# Reading a nanobody's interface with a thioesterase domain

The starting design is a 115-residue nanobody modelled against a thioesterase domain-containing protein from Alphaproteobacteria. Every structure and binding effect here is computed, with no experimental measurements involved.

Target: MDMKETLAAEGWRHDPSEGLIAFLGGLWLRDATGMREFGLLPAPHHANRNGTVHGGMLMTFVDRAFGMTARLTSGAARGATINLSHQFVAPLQIGSFATVTPRIVKLTTRMAFVEGTVWAGDAPILQAQGVWRLAARSDPG

Starting nanobody: QLQLVESGGGLVQAGGSMRLSCAASRNVNPASMGWHRQAPGKQRELVAKIAGEYEIYADSVKGRFTISRDNTKNTVYLQMNSLKVEDTAVYYCAAISWSDEKFYWGQGTQVTVSS

Numbering is sequential along each chain and follows no antibody scheme. The nanobody's CDR loops gather around the target helix carrying L72 and T73. CDR1 also meets the target backbone at A32 and G34, CDR2 covers the target strand from I104 to L107, and CDR3 reaches target R36 and R137. Each design is compared with the parent sequence, the best one so far.

## 1. E101→M

Is the E101→M variant predicted to bind more or less avidly than the parent sequence?

Result: Far less avidly. In CDR3, E101 forms salt bridges with target R36 and R71 and rests against L72. Neutral methionine cannot pair with those arginines, which may explain why this design finds no reliable placement.

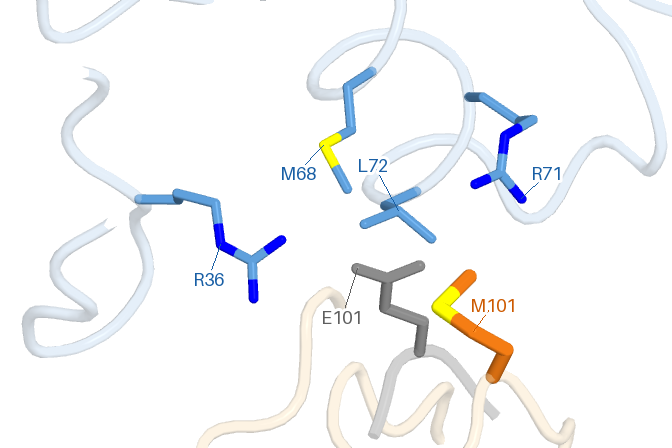
E101→M overlaid on the parent pose near target R36 and R71, with the old side chain gray, the new orange and target residues blue. Here and below, any dashes link polar atoms that lie close in one sampled model; a bond that most other predictions lack is treated as absent in the text.

## 2. W98→E

Where does the prediction put W98→E: stronger binder, weaker binder or no change?

Result: Much weaker binder. W98 in CDR3 lies against target M35, R36, T69, L72 and T73, with a backbone hydrogen bond to R36. No dependable pose emerges with glutamate, probably because a smaller, charged group covers this surface poorly.

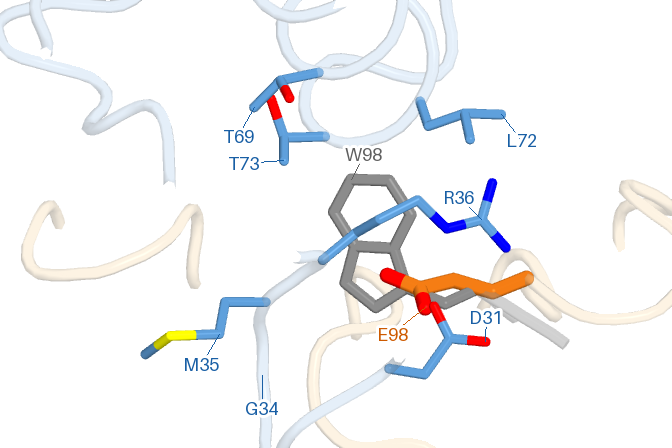
W98→E overlaid on the parent pose near target M35, R36 and L72.

## 3. Y54→F and E101→Y

Do Y54→F and E101→Y together impair predicted binding?

Result: Yes, severely. In the parent sequence, Y54 of CDR2 contacts target I104, K106 and L107, while E101 pairs with the target arginines. The variant cannot be placed with confidence. The lost charge is a likely cause, although the missing hydroxyl at position 54 is not tested separately.

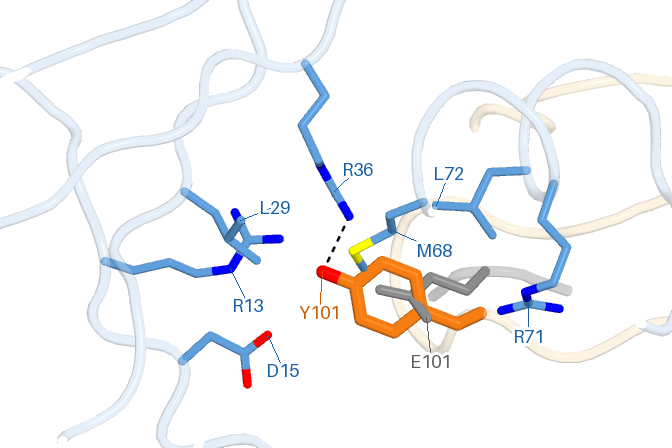
E101→Y beside target R36, R71 and L72.

## 4. N29→Y and F103→D

With N29→Y and F103→D, is the nanobody expected to bind more or less avidly?

Result: About equally, so the parent sequence stays. CDR1 position 29 trades hydrogen bonds to the backbone of target A32 and G34 for packing against D31. CDR3 position 103 loses target R137 and finds no lasting replacement. Either these contacts matter little or the effects cancel.

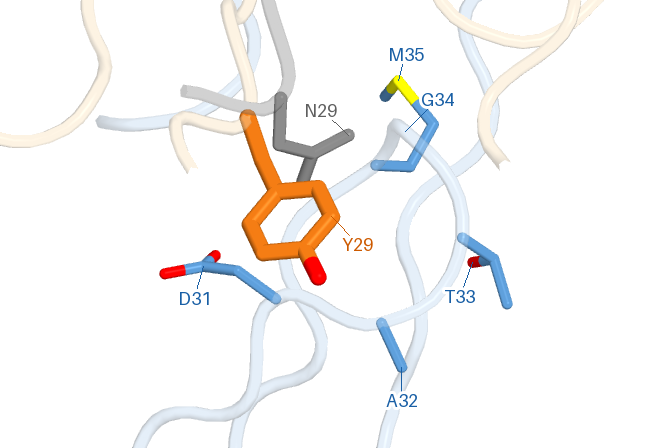
N29→Y beside target D31, A32 and G34.

## 5. Y54→H

Does Y54→H belong with the predicted stronger binders, the weaker or the unchanged?

Result: The stronger, and H54 is carried forward. Histidine keeps contact with target I104 and L107, exchanges K106 for V105, and hydrogen-bonds to the I104 backbone. Its compact polar ring seems to suit this strand, even though W98 loses target T73 and E101 loses its bridge to target R71.

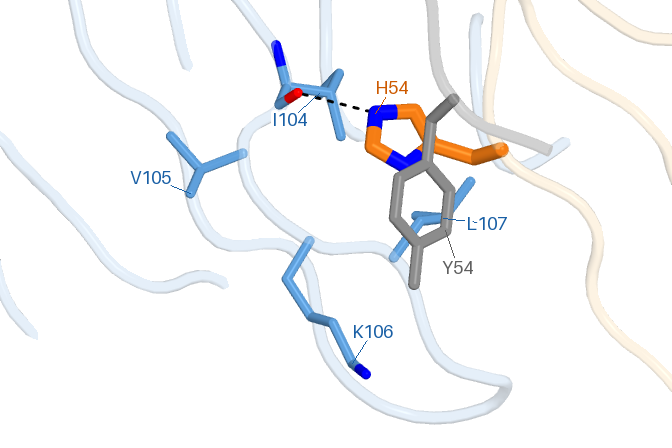
Y54→H beside target I104, V105, K106 and L107.

## 6. W98→F and E101→W

Is modelled binding impaired by W98→F with E101→W?

Result: Yes, greatly. W98 spans target G34 to R36 and L72, and E101 pairs with target R36. Shrinking the ring while replacing the acid with a bulky neutral group leaves no trustworthy pose. Either mutation could be responsible.

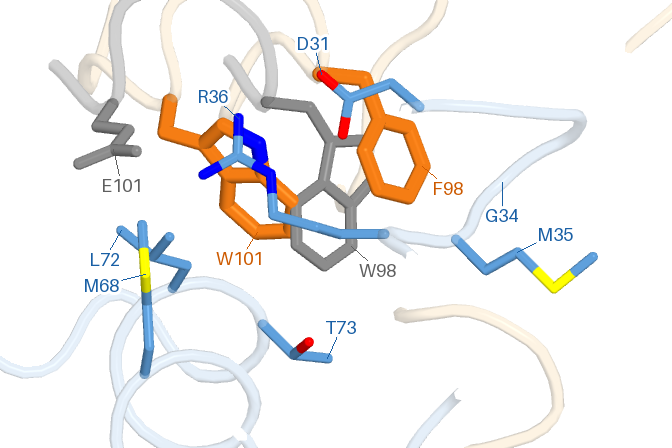
W98→F and E101→W beside target M35, R36 and L72.

## 7. I56→V

Should we expect the I56→V variant to bind more or less avidly?

Result: More avidly, so V56 joins the parent sequence. Both side chains at this CDR2 position touch target L107, T108 and T109. Framework residues R44 and L46 now reach target S138 and T109, respectively, suggesting that the shorter valine lets the nanobody settle closer.

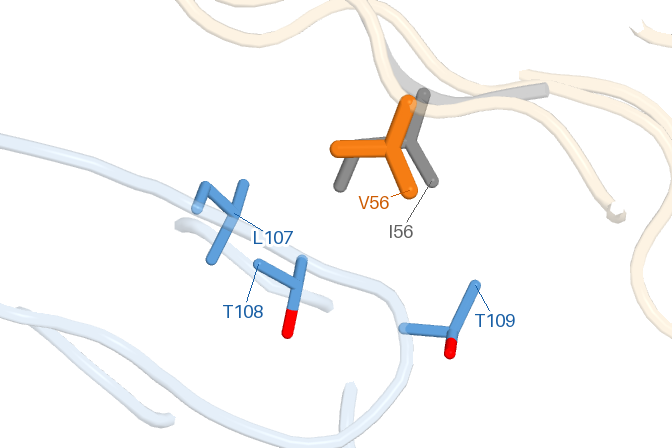
I56→V beside target L107, T108 and T109.

## 8. P30→I and K49→S

Is P30→I with K49→S computed to give stronger, weaker or unchanged binding?

Result: Stronger, and both mutations are kept. CDR1 position 30 has no persistent target contact before or after. In CDR2, K49 hydrogen-bonds to the backbone of target S74, which serine only grazes. Binder S32 gains a hydrogen bond to the target L72 backbone and contact with T73, while binder R44 loses target S138. Removing a rigid proline or a long lysine may let the loops adjust, but neither can be credited alone.

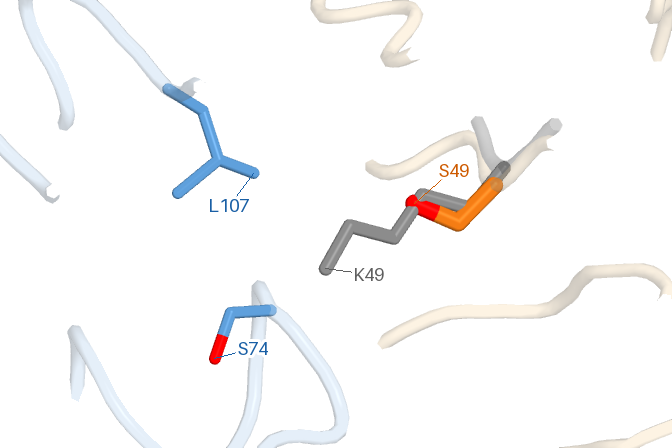
K49→S beside target S74 and L107.

## 9. A51→Y and E101→W

Do A51→Y and E101→W harm predicted binding?

Result: Yes, badly. A51 in CDR2 sits against target T73, and E101 bridges to target R36 and R71. With large aromatics at both positions, no convincing binding arrangement appears. Crowding and lost charge pairing could both contribute.

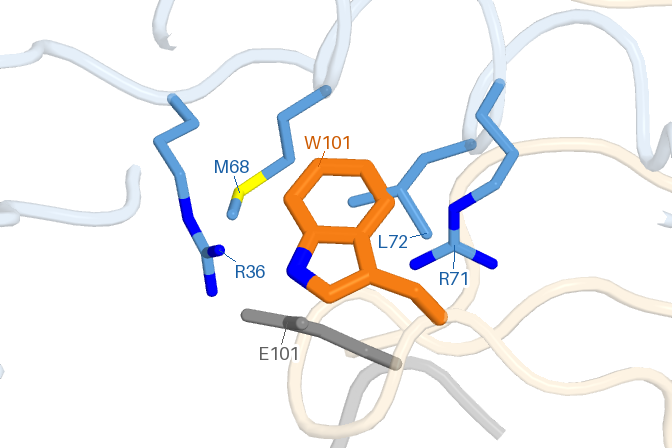
E101→W overlaid on the parent pose near target R36 and R71.

## 10. A51→Q

Does A51→Q make the modelled nanobody bind more or less avidly?

Result: Far less avidly. Glutamine still touches target T73, but binder H54 loses target L107. This modest change hardly explains so large a drop, though a longer side chain might push CDR2 out of position.

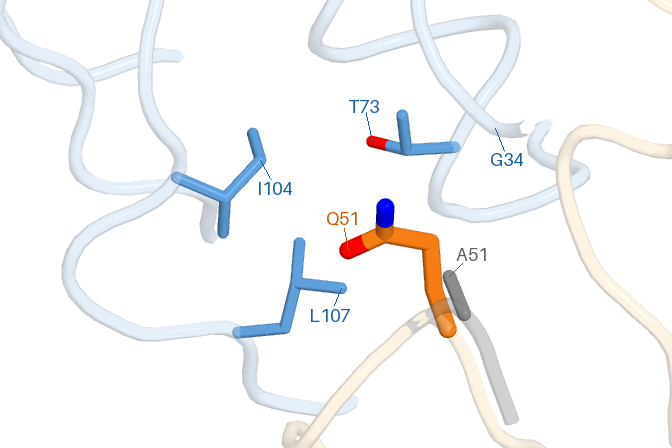
A51→Q beside target T73, I104 and L107.

## 11. V56→N

Which prediction fits V56→N: stronger binder, weaker binder or no change?

Result: Much weaker binder. Asparagine keeps target T108 and T109 but loses L107, and W98 loses target T73. A polar amide is plausibly a poorer partner for that leucine than either valine or isoleucine.

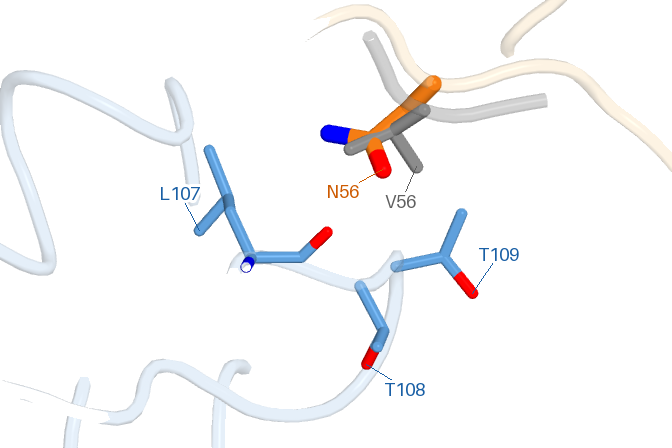
V56→N beside target L107, T108 and T109.

## 12. S32→Y

Does S32→Y impair computed binding?

Result: No, it improves it, and Y32 is carried forward. This CDR1 position gives up its hydrogen bond to the target L72 backbone but extends its packing from target T73 to S74 and G75. The broad ring probably repays the lost bond. Binder N29, E101 and W105 gain packing against target T33, R36 and R137, respectively, while CDR3 loses target M68 and T69.

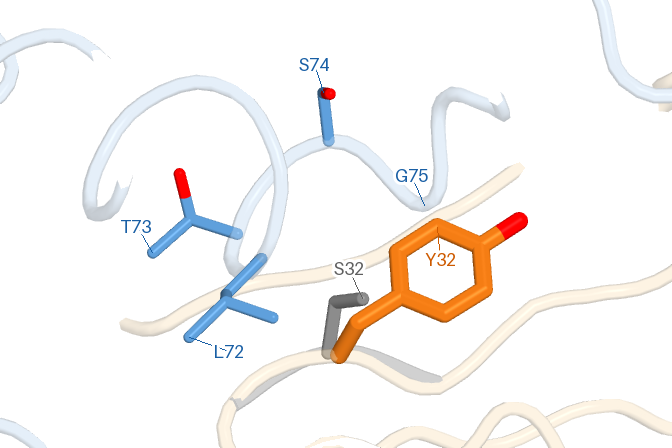
S32→Y beside target L72, T73, S74 and G75.

## 13. E101→R

Is the E101→R variant expected to bind more or less avidly than the parent sequence?

Result: Less avidly. The salt bridge to target R36 gives way to a positive charge close to target R36 and R64. Arginine does pair with target D15 and lean on M68 and L72, which perhaps preserves a pose without outweighing the repulsion.

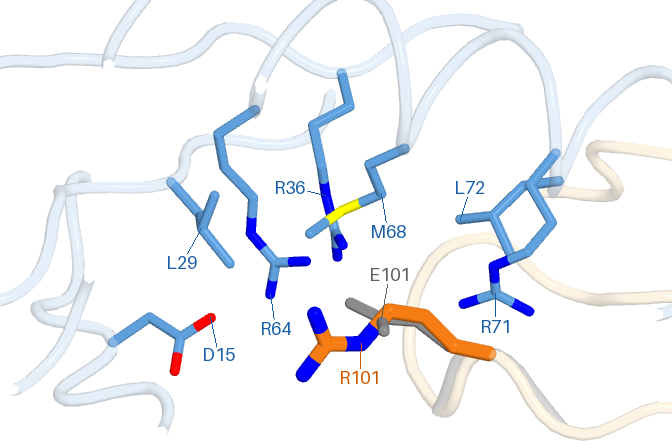
E101→R beside target D15, R36 and R64.

## 14. N29→Q and Y32→N

Do N29→Q and Y32→N leave predicted binding stronger, weaker or unchanged?

Result: Weaker. Q29 keeps the hydrogen bond to the target A32 backbone but loses target G34 and T33. N32 touches the same residues as tyrosine and adds a hydrogen bond to the target T73 backbone. The cost could lie in the lost loop contacts, the missing ring or both.

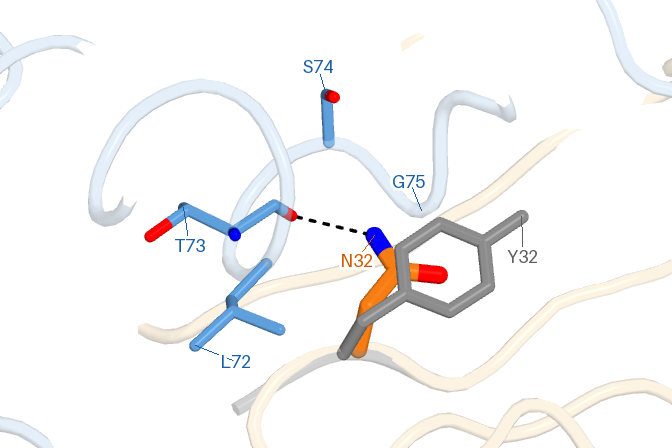
Y32→N beside target T73, S74 and G75.

## 15. Y32→I

Is Y32→I predicted to impair binding?

Result: Yes, severely. Tyrosine lies across target T73, S74 and G75, whereas the isoleucine design has no reliable pose. Serine, asparagine and tyrosine all permit one, so a wholly nonpolar side chain that branches near the backbone may fit poorly.

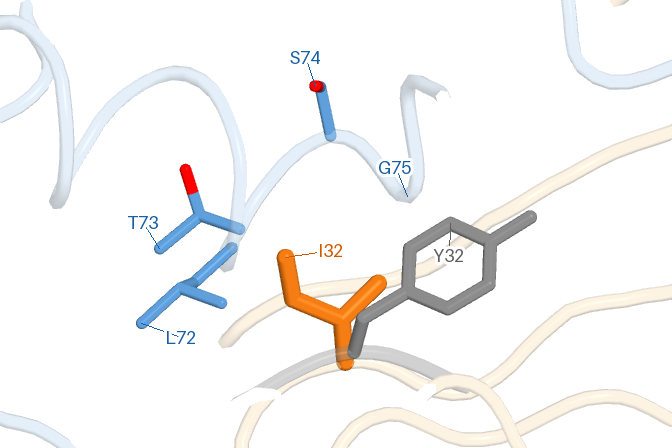
Y32→I overlaid on the parent pose near target T73, S74 and G75.

## 16. W98→Y

Is the W98→Y variant modelled to bind more or less avidly?

Result: About equally, and W98 stays. Tyrosine retains target G34, M35, R36 and L72, along with the backbone hydrogen bond to R36, and exchanges T73 for D31. Its aromatic ring apparently does much the same job.

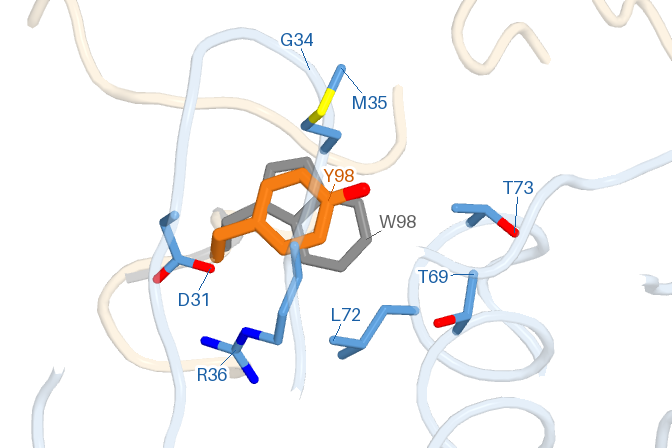
W98→Y beside target D31, M35, R36 and L72.

## What does this target want from a binder?

The best sequence is design 12, which carries P30→I, S32→Y, K49→S, Y54→H and I56→V. It is predicted to bind far better than the start, with a confidently modelled interface.

Final nanobody: QLQLVESGGGLVQAGGSMRLSCAASRNVNIAYMGWHRQAPGKQRELVASIAGEHEVYADSVKGRFTISRDNTKNTVYLQMNSLKVEDTAVYYCAAISWSDEKFYWGQGTQVTVSS

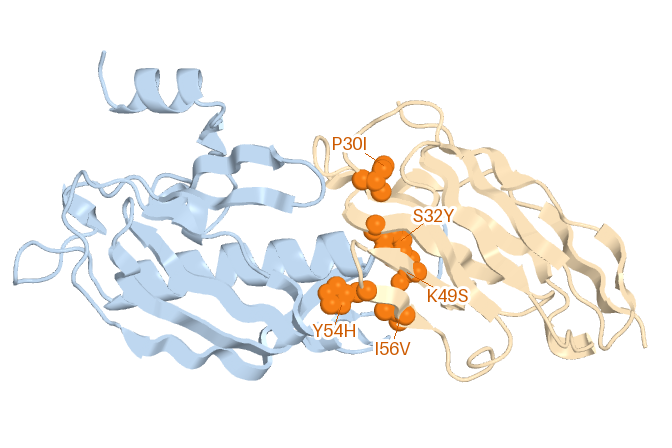
The final complex, with the target pale blue, the nanobody pale orange and changed side chains as orange spheres.

In CDR3, the predictions favor glutamate at 101, facing target R36, and tryptophan or tyrosine at 98, spanning target M35, R36 and L72. In CDR1, they favor tyrosine at 32, across target T73 to G75. In CDR2, they prefer a small alanine at 51, a histidine at 54 that bonds to the target I104 backbone, and a compact, hydrophobic valine at 56 against target L107. Binder I30 and S49 are supported only as a pair. Framework residues Q43, R44 and W105 add contacts with the target loop from R137 to P140, though their contribution is untested.

The predictions argue against removing or reversing the charge at binder position 101, and against glutamate at 98, a longer side chain at 51, a polar amide at 56 or isoleucine at 32.